# Designing a minibinder against the thioesterase PaaI

On the hydroxyphenylacetyl-CoA thioesterase PaaI from an Anaerolineales bacterium, the covered surface runs from a leucine-rich helix, across a second helix, to the exposed edge of a β-strand. The 68-residue binder meets it with two helices and a strand.

Target sequence: MGDQSDKQILAQQVGGALVEIDQKLMALLGIELARIEPGLAVCTMAVRADMVNSHGYCQGGLLFSLADHAFAYACMSGNQAGVTLSASVIFSRPARTGDQLRAEARVTNDGGRTATCLVEVLNQDGELLAQFQGVNYRVNRPVLPH

Starting binder: MSEMARRLERLLAEVRAEDPSDPMVRLLQAILQIMALEEALRELMERGEEVTFTVTFHGNGATVTPSN

This is the structural model for those sequences.
């Protein structure tokens, strides 16, 4: 069996399972998993009118949620269930109604028990809106039922 | 409180009632805390100043700390 092909298939199966587990929140916010690969995930979210404050800016907690989904999926893409120990998010530019957001997560260091992952949240023009860094602690079980 | 925040609070109550140890509980708490803190820090964010939040998870909860 091809090692790279098996890891990609596994990542896609894991992504499907995680989306199902998270479906209530993902449906509420319109978060979609657009891409998953070993150590990498991309989630998307369109900014709706009910997601903005009185000044028309998308509320930062929703950008955080988008980034956290991508973070978690990237970290667990190898079929290792985990929990978030800590995260930091830096907001540099607002998002507005109608923006098409993309959170691109990439594991930057994987020690097995822990993984560090960086996420960038971009708008449709490729402008950086937020940066997220987190640590995922792997628990002793797979994501997929086995 | 915004309508989205109320919807997220209802989801938090639903998820917590089903399983208080569900990781979504901690995530929803963090989201709601950031939304509340963002209101307090709106002026900085609108001026283009970067605002950082550190989220620490513990048990079935989360603590969010702004760093100016």
């Amino acid at each position: 069996m091809g090692d790279q092909s098996d890891k990609q298939i596994l990542a896609q199966q894991v992504g499907g399972a995680l989306v199902e587990i998270d479906q209530k929140l993902m449906a509420l916010l319109g978060i979609e998993l657009a891409r998953i690969e070993p150590g990498l995930a991309v989630c998307t979210m369109a900014v709706r009118a009910d997601m903005v404050n009185s000044h028309g800016y998308c509320q930062g907690g929703l950008l955080f949620s988008l980034a956290d989904h991508a973070f978690a999926y990237a970290c667990m893409s190898g079929n290792q269930a985990g929990v978030t120990l800590s995260a930091s998010v830096i907001f540099s530019r607002p998002a507005r109604t109608g923006d098409q957001l993309r959170a691109e997560a990439r594991v930057t260091n994987d020690g097995g028990r822990t993984a560090t992952c960086l996420v960038e949240v971009l708008n449709q023009d490729g402008e950086l809106l937020a940066q997220f860094q987190g640590v995922n602690y792997r628990v002793n079980r797979p994501v997929l039922p086995h | 409180m915004s309508e989205m925040a109320r919807r997220l609070e209802r989801l938090l109550a639903e998820v917590r009632a089903e399983d208080p140890s569900d990781p979504m509980v901690r995530l929803l708490q963090a989201i709601l805390q950031i939304m509340a803190l963002e209101e307090a820090l709106r002026e900085l964010m609108e001026r283009g100043e970067e605002v950082t939040f550190t989220v620490t998870f513990h048990g079935n909860g989360a603590t969010v700390t702004p760093s100016n």

Every structure and outcome here is a computed prediction, not a laboratory measurement. Substitutions are always in the binder, and each variant is compared with the parent sequence, the best design up to that point.

## The second helix and its neighbours

What happens with A30D and F53L? Binder Ala30 rests on target Phe64, while binder Phe53 packs against target Val89 and Phe91 and shares a backbone hydrogen bond with Val89.

Result: Predicted binding is weaker. Asp30 finds no steady partner, Leu53 keeps only target Phe91, and backbone bonds to target Thr84 and Leu85 also disappear. A charge beside an aromatic ring, a smaller strand side chain, or both may loosen the fit.

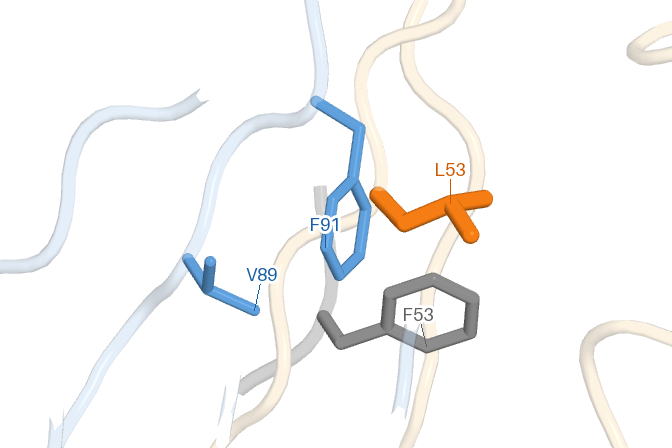
F53L beside target Val89 and Phe91, with the old side chain gray, the new one orange and target residues blue. Each close-up shows one of several predicted models, with close polar atoms joined by dashes; the text goes by what most predictions agree on, which may be fewer bonds.

Can arginine replace two methionines, in M24R and M45R? Binder Met24 touches target Asp22 and Leu25, and binder Met45 touches target Phe91.

Result: Predicted binding is unchanged. Arg24 only grazes target Ile21 and Asp22, while Arg45 still lies against Phe91, probably using its hydrocarbon stem as methionine would.

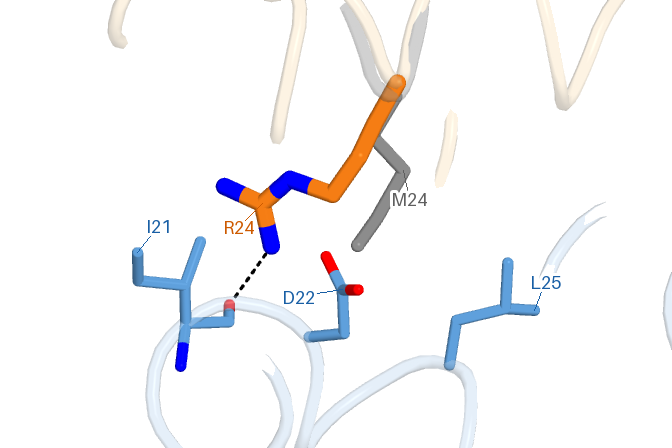
M24R with target Ile21, Asp22 and Leu25.

What about L8D with G48M? Leu8, in the binder's first helix, packs against target Leu28, and the binder's loop residue Gly48 brushes target Ser92.

Result: Predicted binding is much weaker, and no reliable pose emerges. A carboxylate among leucines is a plausible cause, though losing a flexible loop glycine could also matter.

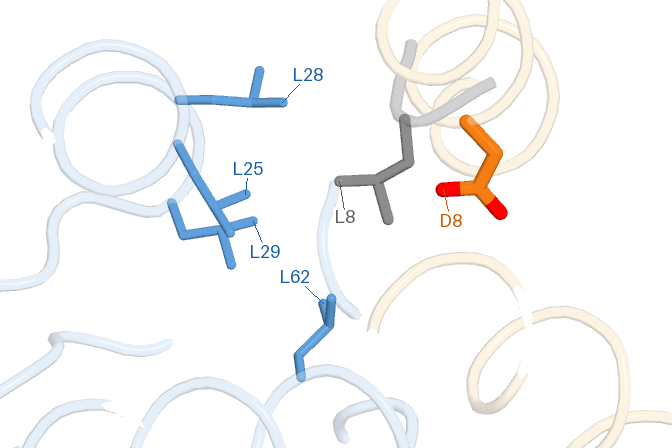
L8D, overlaid on the parent's pose, near target Leu25, Leu28, Leu29 and Leu62.

How do M35K and V51D fare? Binder Met35 leans on target Gln59, and binder Val51, in the strand, makes a backbone bond with target Phe91.

Result: Predicted binding is sharply reduced. Both contacts survive, but packing against target Gln59, Leu62 and Phe91 is lost at other binder positions. Aspartate may be ill-suited to a strand beside an aromatic ring, although Lys35 could share the blame.

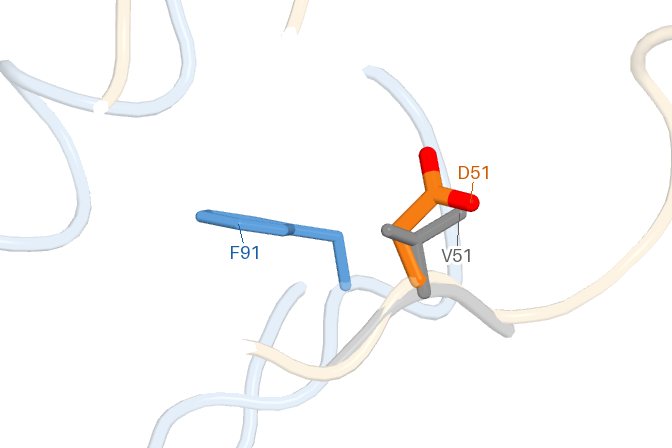
V51D next to target Phe91.

## Both helices and their charged borders

What follows from M4A and L11I in the first helix? Binder Met4 reaches target Leu29 and Leu62, and binder Leu11 covers target Lys24 and Leu25.

Result: Predicted binding is far weaker. Ala4 now meets target Asp50 and Met51, Ile11 trades target Leu25 for Leu28, and binder Leu27 loses target Leu25 and Phe64. The helices seem to resettle around the shortened or β-branched side chain, covering the hydrophobic patch less well.

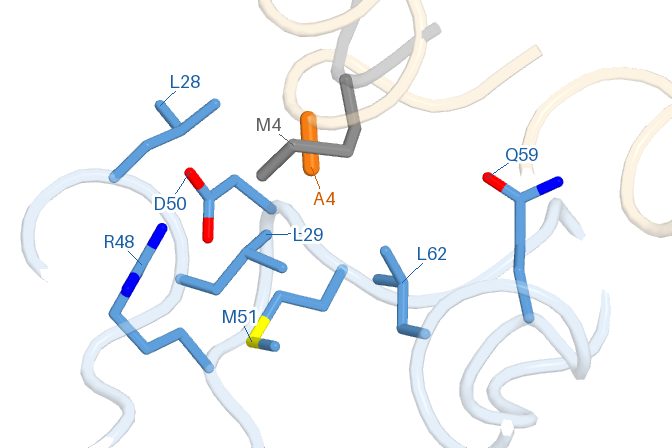
M4A among target Leu29, Asp50, Met51 and Leu62.

Where do E14K and L28V lead? Binder Glu14 forms a salt bridge with target Lys24, and binder Leu28 packs against target Leu25.

Result: Predicted binding stays about level. Lys14 has no lasting contact, while Val28 still reaches target Leu25. The salt bridge is presumably exposed enough to contribute little.

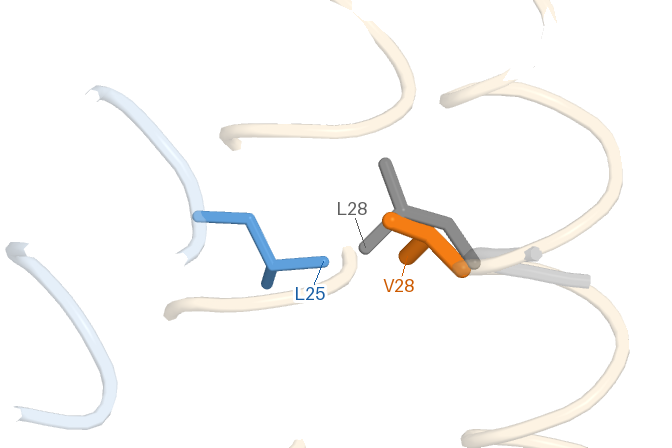
L28V against target Leu25.

What if two glutamates are shortened, in E14D and E50D? Binder Glu14 pairs with target Lys24, and Glu50, in the binder's loop, lies on target Ile90 and Ser92.

Result: Predicted binding is essentially unchanged. Asp14 loses the bridge, which again looks dispensable. Asp50 keeps its packing and adds a hydrogen bond to target Ser92, with no net benefit.

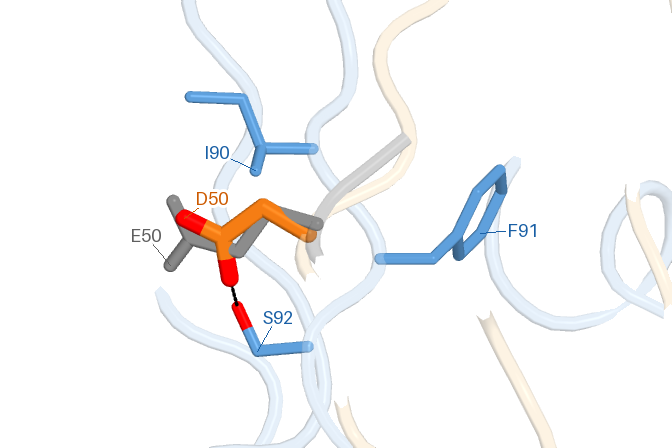
E50D near target Ile90, Phe91 and Ser92.

How does the second helix take M24F and I31S? Binder Met24 contacts target Asp22 and Leu25, and binder Ile31 sits on target Gly61 and Ser65.

Result: Predicted binding is greatly reduced. Phe24 keeps only target Asp22, and Ser31 hydrogen-bonds to target Ser65 and the Gly61 backbone. These bonds probably cannot repay the loss of a buried isoleucine, though the ring at binder position 24 may also interfere.

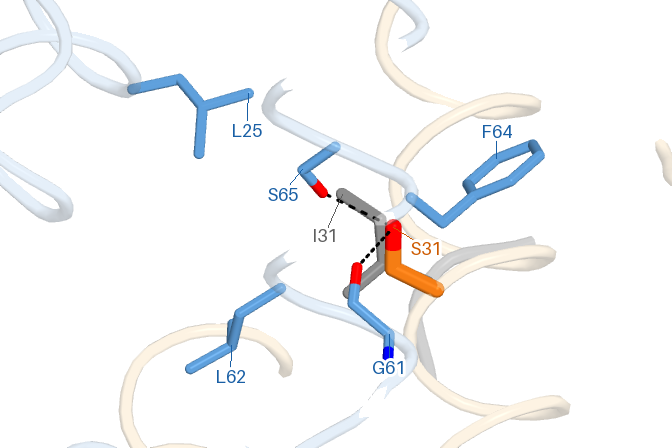
I31S among target Gly61, Phe64 and Ser65.

What do R7Y and E46R do? Binder Arg7 packs against target Leu28 and bridges to target Asp50, close to the like-charged target Arg48. Binder Glu46 touches target His55 and Tyr57.

Result: This variant's predicted binding is weaker. Tyr7 keeps only target Leu28, and Arg46 hydrogen-bonds to His55 but leaves Tyr57. Either bulky newcomer may fit poorly, and the contacts do not settle which.

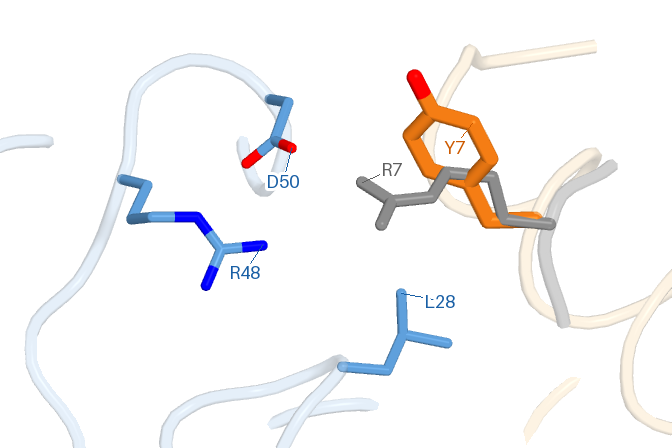
R7Y with target Leu28, Arg48 and Asp50.

## The strand edge and the first helix

What comes of pairing M45R with V51L? Binder Met45 packs against target Phe91, which binder Val51 holds through a backbone bond.

Result: Predicted binding is improved, and this variant becomes the parent sequence. Leu51 keeps the bond and adds packing on Phe91, while Arg45 merely skims target Pro94. Leucine's longer reach may help, but neither substitution is tested alone.

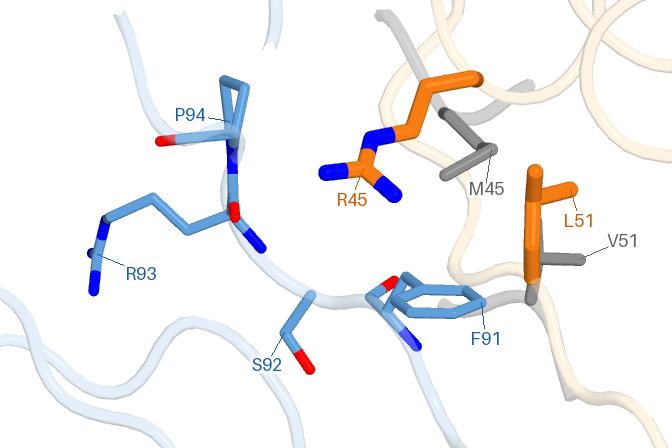
V51L and M45R near target Phe91, Ser92, Arg93 and Pro94.

What is the effect of L8P and R45A? Binder Leu8 rests on target Leu28, and binder Arg45 lightly touches target Pro94.

Result: Predicted binding is much weaker. Pro8 hardly reaches target Leu28, and Ala45 has no steady contact. Proline likely distorts the helix and, like aspartate before it, removes leucine's packing, though R45A may contribute.

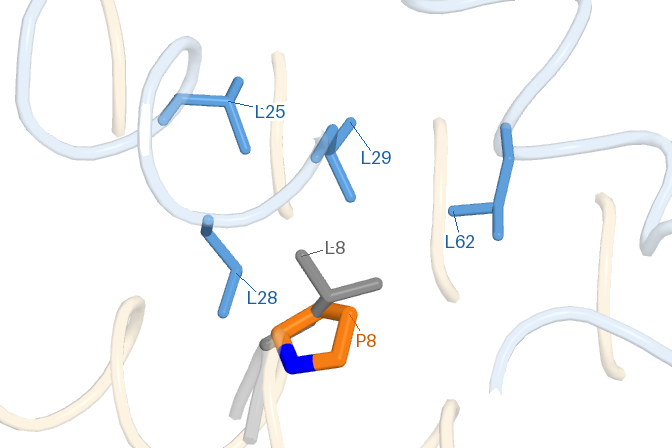
L8P near target Leu25, Leu28, Leu29 and Leu62.

And R7L with T52M? Binder Arg7 has its contacts with target Leu28 and Asp50, and binder Thr52 packs against target Ile90.

Result: Predicted binding barely moves. Leu7 and Met52 keep the packing, but the salt bridge goes, so its loss alone is unlikely to explain the R7Y variant. Binder Leu51 also stops packing on target Phe91, a caution against crediting that one contact too heavily.

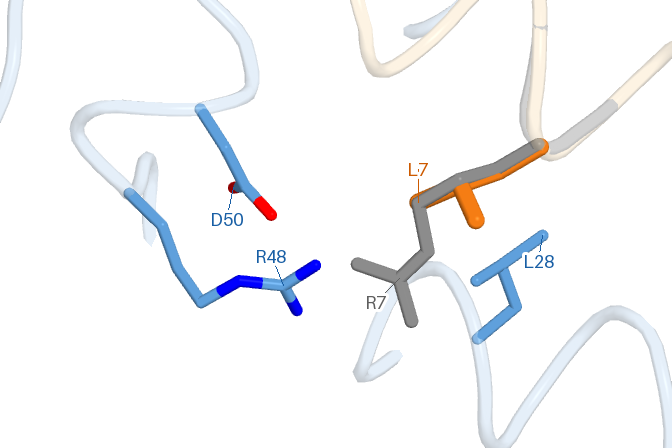
R7L with target Leu28, Arg48 and Asp50.

How do S2F and V55N turn out? Ser2, near the binder's N-terminus, hydrogen-bonds to target Gln59. Binder Val55 packs against target Phe64 and pairs its backbone with target Ala87.

Result: Predicted binding is drastically reduced, with no dependable pose. Asparagine is polar and less suited to strands than valine, so it may unsettle the pairing, but Phe2 also removes a hydrogen-bonding hydroxyl.

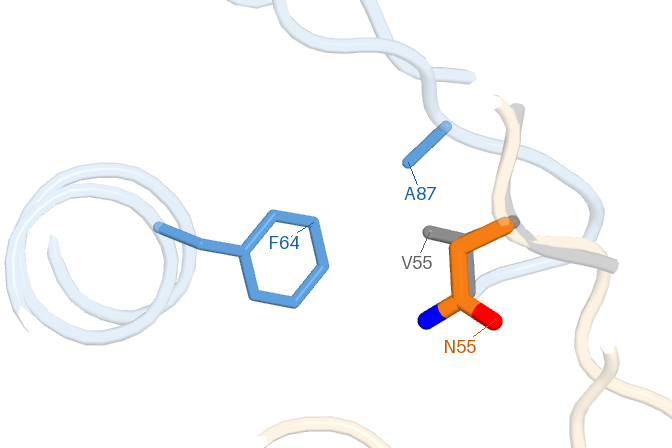
V55N beside target Phe64 and Ala87.

## The strand and the end of the second helix

What changes with E50A and T56E? Binder Glu50 lies on target Ile90 and Ser92, now hydrogen-bonding to the latter, and binder Thr56 grazes target Leu85 and Ser86.

Result: Predicted binding is stronger, so both substitutions join the parent sequence. Ala50 only brushes target Ile90, Phe91 and Ser92, Glu56 brushes Leu85, and binder Phe57 gains packing on Leu85. The strand may seat better, but the contacts do not clearly explain the gain.

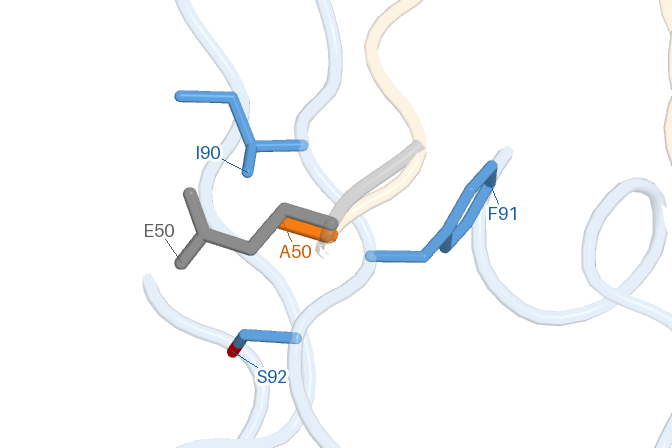
E50A near target Ile90, Phe91 and Ser92.

What about R42K with T54A? Binder Arg42 packs against and hydrogen-bonds to target His55, while binder Thr54 scarcely touches target Ala87 and Ser88.

Result: Predicted binding is unchanged. Lys42 lets go of His55, Ala54 stays marginal, and binder Val55 gains packing on Ala87. The His55 contact appears optional.

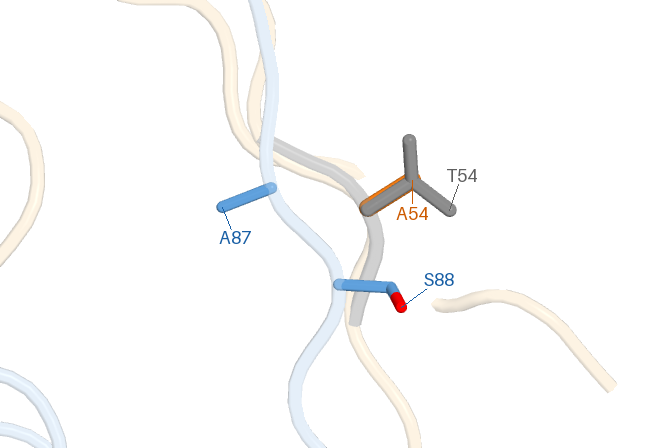
T54A beside target Ala87 and Ser88.

How do I34T and L51P compare with the parent? Binder Ile34 spans target Gly61, Phe64 and Phe91, and binder Leu51 both packs against and bonds to Phe91.

Result: Predicted binding is far weaker. Thr34 retains only Gly61, while Pro51 keeps both Phe91 contacts. Losing the isoleucine between two aromatic rings is a likely cause, though proline may also strain the strand.

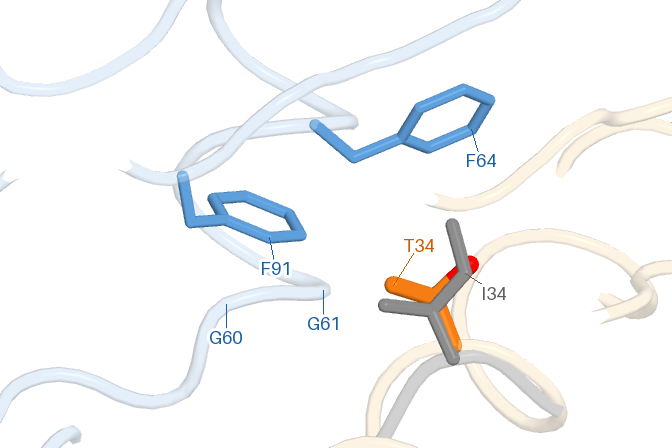
I34T among target Gly60, Gly61, Phe64 and Phe91.

What happens when E46L accompanies T54A? Binder Glu46 now only skims target His55, and binder Thr54 skims target Ala87 and Ser88.

Result: Predicted binding remains about the same. Leu46 packs against target His55 and Tyr57, Ala54 stays marginal, and binder Val55 again gains Ala87. Extra packing at this rim seems to add little.

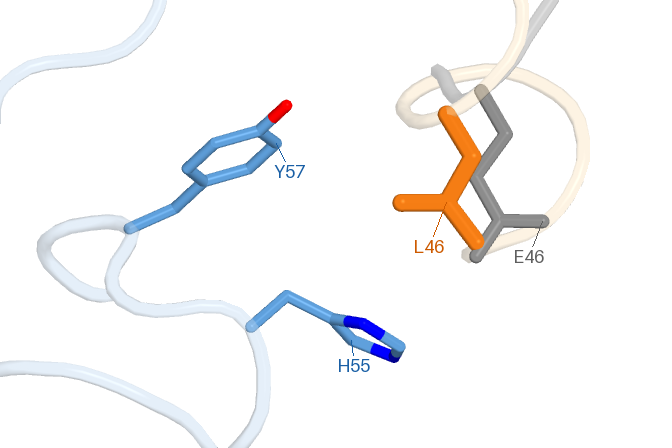
E46L with target His55 and Tyr57.

## The whole interface

The best design carries M45R, E50A, V51L and T56E. Its interface is confidently modelled, and its predicted binding is much stronger than the starting binder's.

Final binder: MSEMARRLERLLAEVRAEDPSDPMVRLLQAILQIMALEEALRELRERGEALTFTVEFHGNGATVTPSN

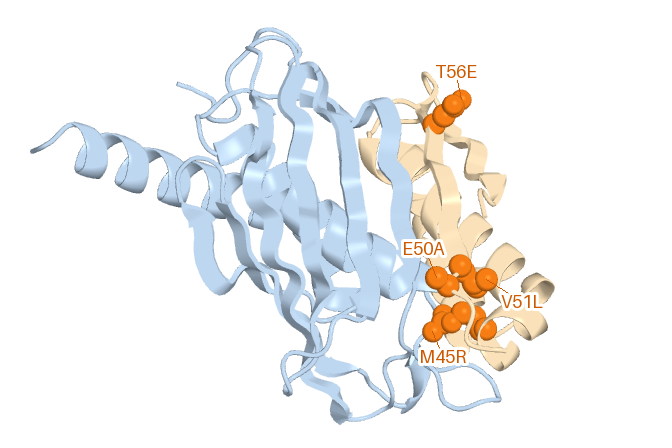
The final complex, with the target pale blue, the binder pale orange and side chains that differ from the start as orange spheres.

What does this target want? Because substitutions come in pairs, advice on single positions is inferred. The predictions favor a binder strand whose backbone pairs with target Leu85, Ala87, Val89 and Phe91, carrying hydrophobic side chains such as binder Leu51, Phe53, Val55 and Phe57. They favor small, nonpolar binder Ala30 against target Phe64, and bulky aliphatic binder Ile31 and Ile34 over target Gly61 and its surroundings. Binder Met4, Leu8, Leu11 and Leu27 supply nonpolar cover for target Leu25, Leu28, Leu29 and Leu62.

The rim is more forgiving: salt bridges to target Lys24 and Asp50 and the hydrogen bond to target His55 appear expendable, and the best design has alanine at binder position 50 and glutamate at 56. The predictions disfavor charged or polar groups at the hydrophobic positions, shrinking the side chains that fill them, and proline in the contacting helices or strand.